# Swapping side chains on a minibinder for a bacterial phosphatase fusion protein

The target is a bacterial protein annotated as "DSP-PTPase phosphatase fused to NAD+ Kinase domain-containing protein".

Target sequence: MSSLAQIEAFLPVSSTITTSGQPTTEQFADIASAGYNLIINLATPASSNWNPEESAIVENLGMEYIGIPIDWENPTLSDFDELATKLDENPERKIWVHCAKNMRVSAMMYLYHRLRKGYTEISARRYLEQIWQPNQIWQNFIDATIELYEE

Starting minibinder: NEEEEEEKKLKELKEKMLEFIKERAESPEEYKEAAEELEEWFEDENFREILLFYVEENDPEQVKNNLIVLADALLNQ

All structures and binding outcomes here are computed predictions, and none has been measured.

## Step 1: R24Y and W41F

For the R24Y/W41F variant, predicted binding is far worse than for the starting design, our first baseline. Binder R24 originally hydrogen-bonds to target S123, while binder W41 rests against target S14 and S15 and hydrogen-bonds to the latter. Phenylalanine lacks tryptophan's ring NH, which might matter, but the variant has no reliable placement on the target to show why it fails.

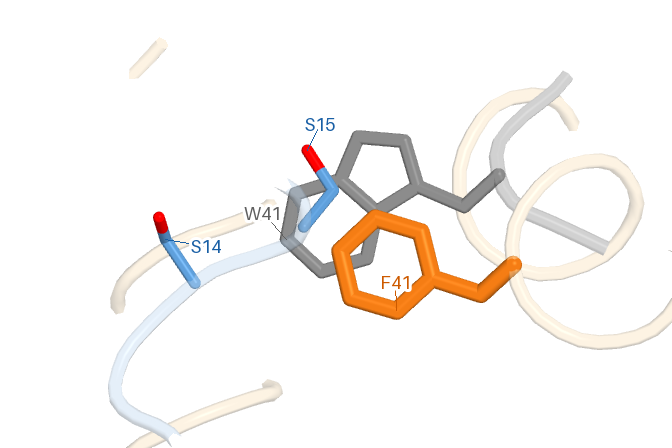
W41F beside target S14 and S15, with the old side chain gray, the new one orange and target residues blue. Each close-up shows one of several predicted models, with close polar atoms joined by dashes; the text follows the consensus of the predictions, so the two can differ.

## Step 2: F47L and A73L

Together, F47L and A73L are predicted to be highly detrimental. In the baseline, binder F47 touches target S15, and binder A73 touches target S14. One swap removes a ring and the other adds bulk, but the modelled complex is too uncertain to implicate either. Both are dropped.

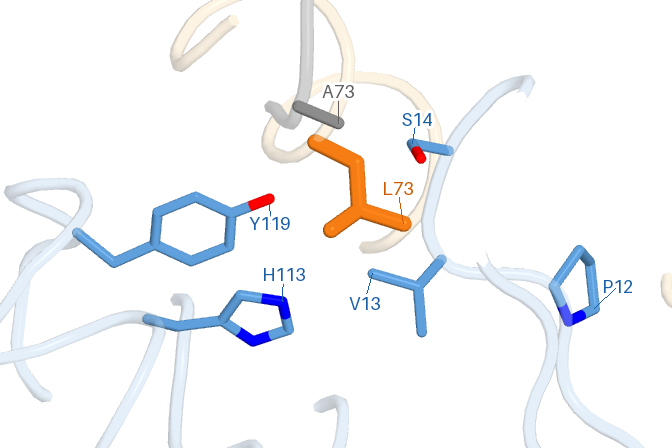
A73L among target V13, S14, H113 and Y119.

## Step 3: V69I and A73M

With V69I and A73M, the binder is expected to hold the target much more loosely. Binder V69 nestles among target V13, R126 and Y127, one turn of helix 4 from A73. Enlarging both might crowd this face, though no trustworthy pose confirms it. The baseline stands.

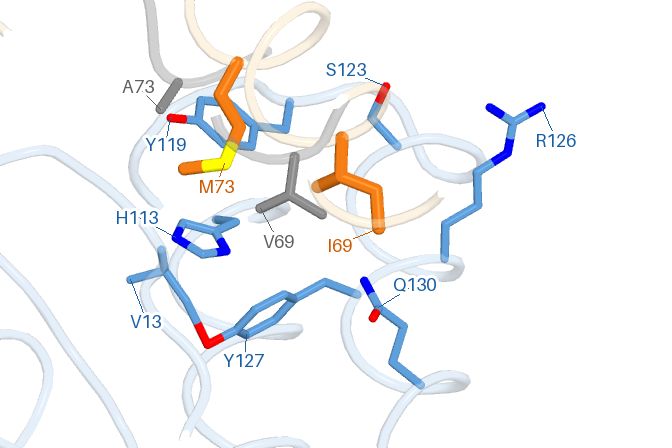
V69I and A73M near target V13, Y119, R126 and Y127.

## Step 4: A73F and N76Q

For A73F with N76Q, the computed result is a gain over the baseline. Where alanine touched target S14, binder F73 reaches target V13, H113, Y119, S123 and Y127, an aromatic-rich patch that plausibly suits a flat ring. Binder Q76, one carbon longer than asparagine, stays against target Y119 and adds hydrogen bonds to target T120 and S123.

Elsewhere, binder D72 gains a salt bridge to target R126, while binder R24 and W41 lose their hydrogen bonds. The two swaps share the credit and enter the baseline.

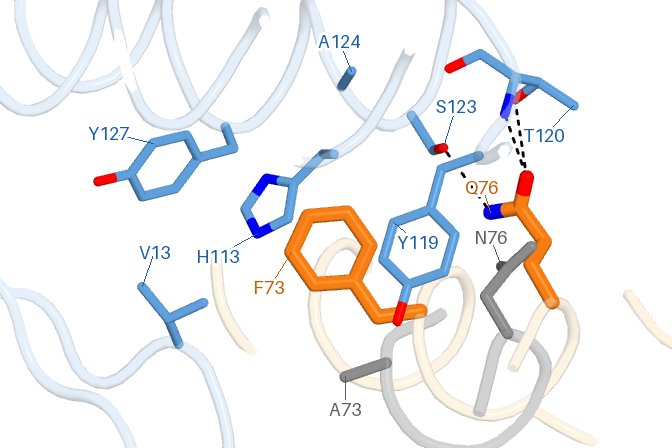
A73F and N76Q with target H113, Y119, T120, S123 and Y127.

## Step 5: E57V and D72N

For the E57V/D72N variant, the modelled interface is far worse. Binder E57 had rested on target A5, and binder D72 had paired with target R126. Neutral asparagine cannot keep that salt bridge, but without a dependable pose the cause remains open. Neither swap is kept.

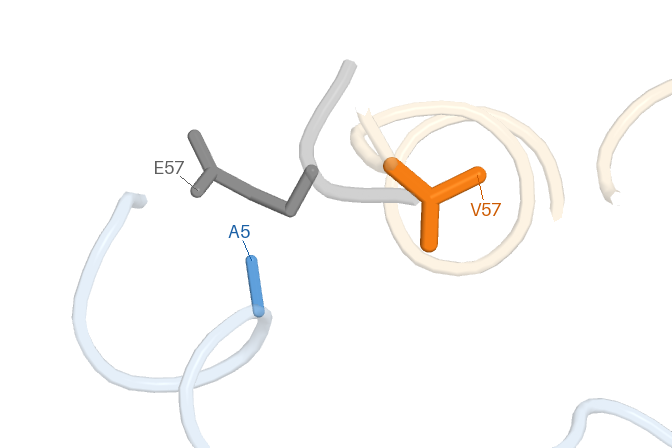
E57V near target A5, with the variant laid onto the earlier design's pose.

## Step 6: N46T and E57K

The combination of N46T and E57K is predicted to be beneficial. On helix 3, binder T46 preserves asparagine's contact with target A34, including the backbone hydrogen bond, and also meets target Y36 and K94. Threonine's pairing of a hydroxyl with a methyl may let it both bond and pack. Binder K57 reverses a charge yet still lies against target A5. Either swap could be responsible, and both carry forward.

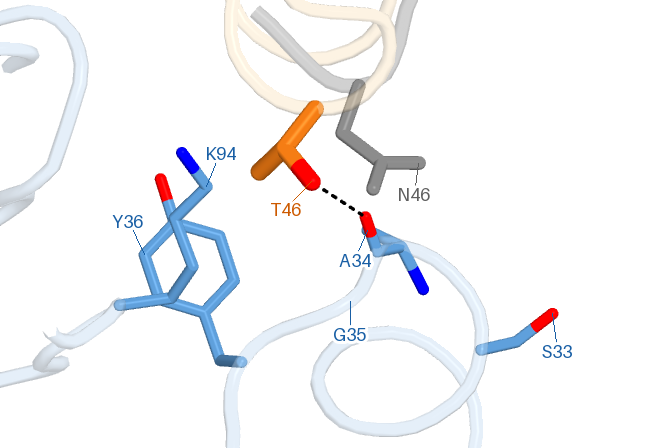
N46T alongside target A34, Y36 and K94.

## Step 7: T46M and N66E

Once T46M and N66E are made, the binder is predicted to attach much more weakly, and no convincing complex emerges. Methionine cannot reproduce binder T46's side-chain hydrogen bond to target A34. Binder N66 bonds to target Q130 and the backbone of target P12, and charged glutamate lacks its donor group. Either loss could contribute, and both swaps are discarded.

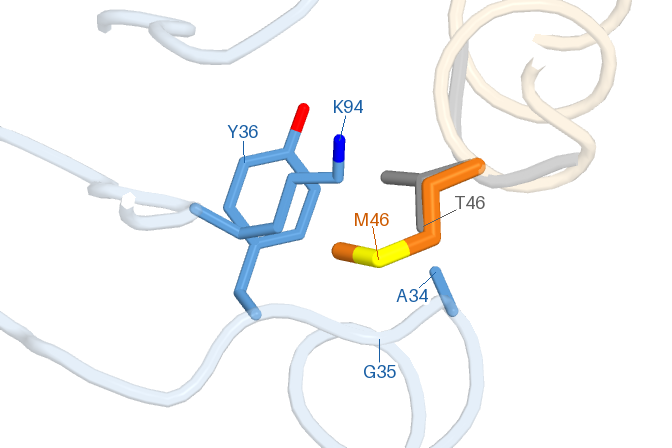
T46M overlaid on the earlier pose, near target A34, Y36 and K94.

## Step 8: I68D and D72S

Pairing I68D with D72S gives a gain in computed binding. Binder I68 had no consistent partner in the baseline, whereas D68 lies against target R126 and forms a salt bridge. Binder S72 gives up aspartate's bridge to that arginine and only grazes it and target S123. In effect, the negative charge moves one turn along helix 4, perhaps to a better spot for meeting R126. Both swaps join the baseline.

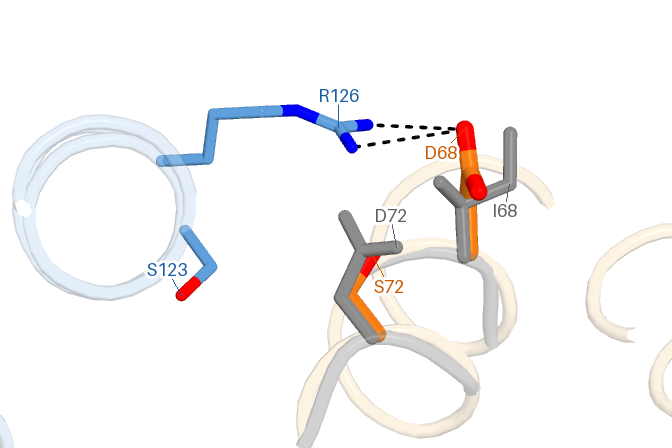
I68D and D72S beside target S123 and R126.

## Step 9: R24D and V69Q

The R24D/V69Q variant is predicted to bind far worse. Binder D24 removes a positive charge near target R126 but finds no lasting contact. Binder Q69 touches target R126 and Y127 as valine did, yet binder N66 loses hold of target Q130, and binder D68 loses its packing against R126. The longer, polar glutamine may be disturbing its neighbours. The baseline is unchanged.

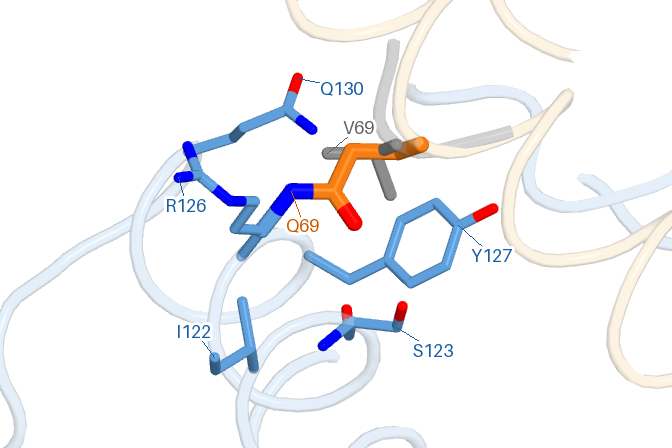
V69Q with target R126, Y127 and Q130.

## Step 10: F47Y and L70I

For modelled binding, F47Y with L70I is strongly detrimental. Binder F47 had covered target S14 and S15, and binder L70 had touched target V13. An added hydroxyl and a shifted branch look conservative, so the fit here may be tight, but the variant cannot be placed reliably enough to tell. Both are rejected.

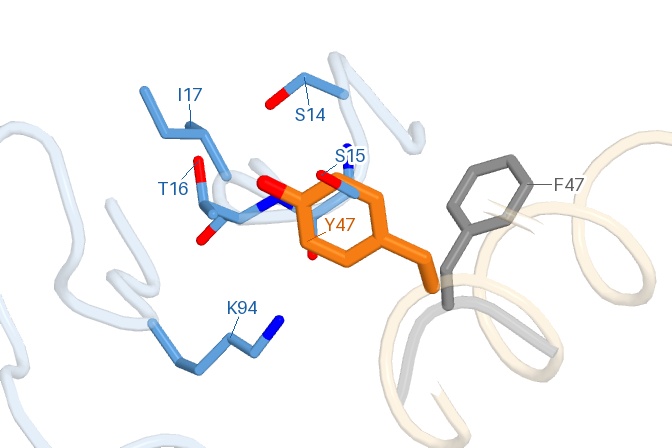
F47Y superimposed on the earlier pose, near target S14, S15 and K94.

## Step 11: E56W and K57H

With E56W and K57H, the expected grip on the target is much looser. Binder E56 only brushed target M1 and A5, while binder K57 lay against target A5 and F10. Rigid rings may fit this end of helix 3 less well than flexible, charged chains, although the new contacts are too uncertain to read. Neither swap stays.

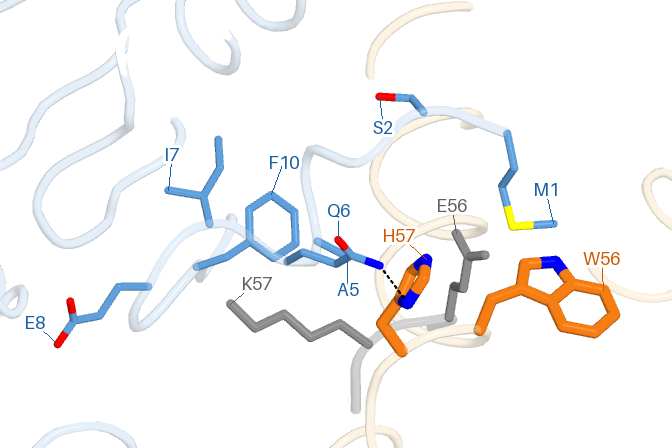
E56W and K57H near target M1, A5 and F10.

## Step 12: R24K and T46V

For R24K with T46V, the predicted result is a loss relative to the baseline. Binder K24 leaves a positive charge near target R126. Binder V46 keeps threonine's packing and adds target G35, but loses the hydrogen bond to target A34's backbone. Valine and threonine have similar shapes, so the hydroxyl looks valuable, though R24K may contribute too. Both are dropped.

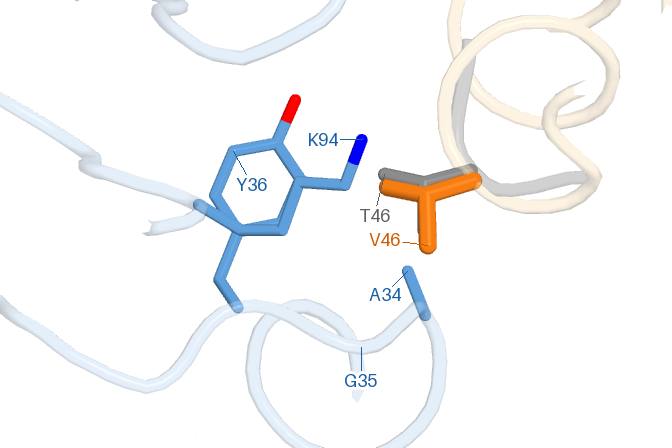
T46V beside target A34, G35, Y36 and K94.

## Step 13: F73W and Q76L

For the F73W/Q76L variant, computed binding is worse. Binder W73 retains phenylalanine's partners and adds a hydrogen bond to target S123. Binder L76 still touches target Y119 but forfeits glutamine's hydrogen bonds to target T120 and S123. That loss is a plausible cause, although binder V69 also slips off target Y127. The baseline holds.

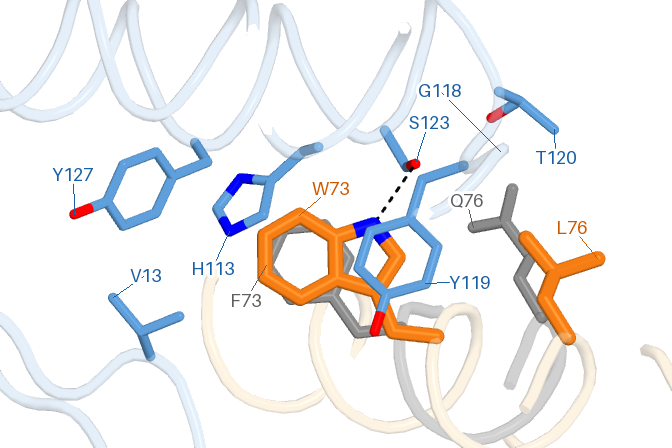
F73W and Q76L among target H113, Y119, T120, S123 and Y127.

## Step 14: F73L and Q77F

Combining F73L with Q77F is predicted to be very harmful to binding. Binder L73 keeps target Y119 and S123 but no longer reaches H113 or Y127, suggesting that leucine underfills the aromatic patch. At the binder's tip, Q77 skimmed target Y119, and F77 finds no stable partner. Neither is retained.

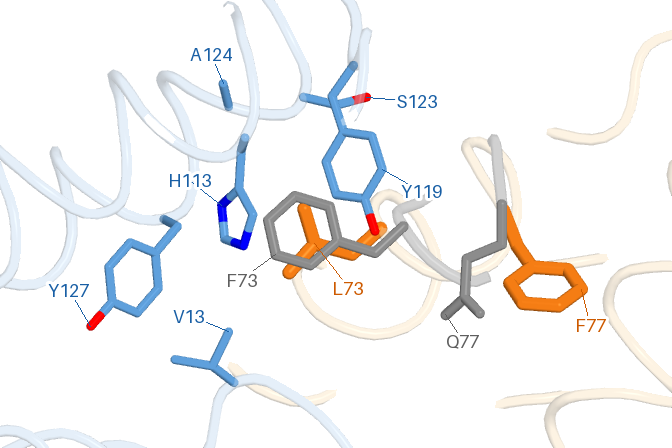
F73L and Q77F with target H113, Y119, S123 and Y127.

## Step 15: I50T and F53A

With I50T and F53A, the binder is predicted to bind more tightly. Binder I50 touched target P12, Y36 and W96, whereas T50 sits against target P12 and T18 and hydrogen-bonds to Y36. Binder F53 touched target S2 and L4, whereas A53 meets L4, A5 and F10. Binder E56 also gains contact with target S2. Smaller side chains may let helix 3 settle closer, and the pair enters the baseline.

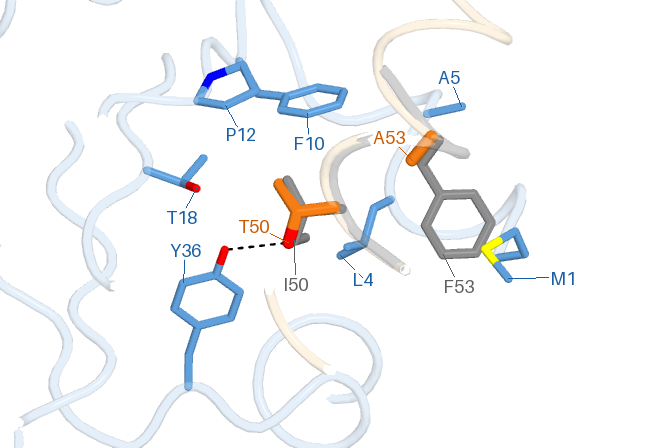
I50T and F53A among target L4, A5, F10, P12, T18 and Y36.

## Step 16: F47K and L52F

For F47K with L52F, the result is a large loss in predicted binding. Lysine replaces the binder's ring over target S14 and S15 with a flexible, charged chain, while binder L52 had no regular target contact to lose. That makes F47K the likelier culprit, though there is no credible pose to check. Both are discarded.

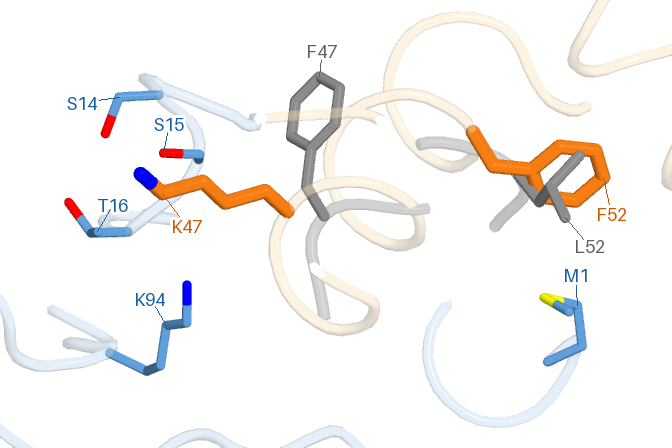
F47K and L52F laid onto the earlier pose, with target M1, S14, S15 and K94.

## Step 17: R24E and E56D

The R24E/E56D variant is predicted to bind about as well as the baseline. Binder E24 removes the like-charge pairing with target R126 without forming a steady contact. The shorter binder D56 leaves target S2 and just grazes A5, and binder D68 loses its packing on target R126. Small effects may cancel, and neither swap is adopted.

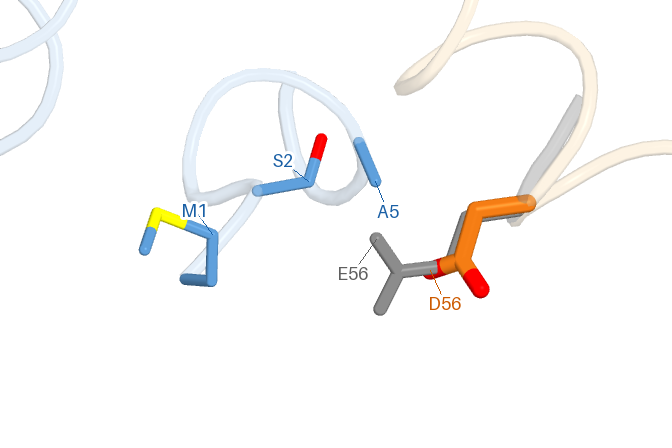
E56D near target M1, S2 and A5.

## The resulting design

The best design is the baseline from step 15, carrying N46T, I50T, F53A, E57K, I68D, D72S, A73F and N76Q. Its interface is confidently modelled, and its predicted binding is far better than the starting design's.

Final sequence: NEEEEEEKKLKELKEKMLEFIKERAESPEEYKEAAEELEEWFEDETFRETLLAYVEKNDPEQVKNNLDVLASFLLQQ

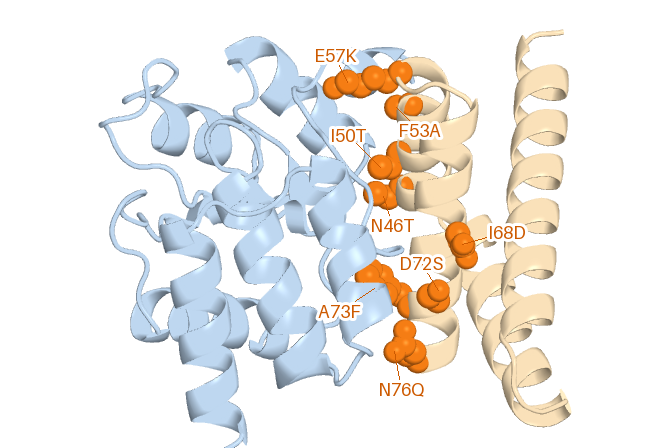
The whole final complex, with the target pale blue, the binder pale orange and side chains that differ from the start as orange spheres.

## What this target wants from a binder

The predictions favor an interface carried by binder helices 3 and 4, though paired swaps make each position's preference an inference.

On helix 4, they favor phenylalanine at 73 against target H113, Y119 and Y127, and glutamine at 76 to bond with target T120 and S123. An acid at 68 pairs with target R126, supported by a compact valine at 69 and an amide at 66 for target Q130.

On helix 3, they favor threonines at 46 and 50, bonding to target A34's backbone and target Y36 respectively, with alanine at 53 and lysine at 57 near target A5 and F10. Binder F47, with W41 from helix 2, covers target S14 and S15, while the untested binder Y54 lies along target F10 to P12.

The predictions disfavor variants that strip hydrogen-bonding groups from binder positions 46 or 76, enlarge 69, put leucine or methionine at 73, or replace W41 or F47.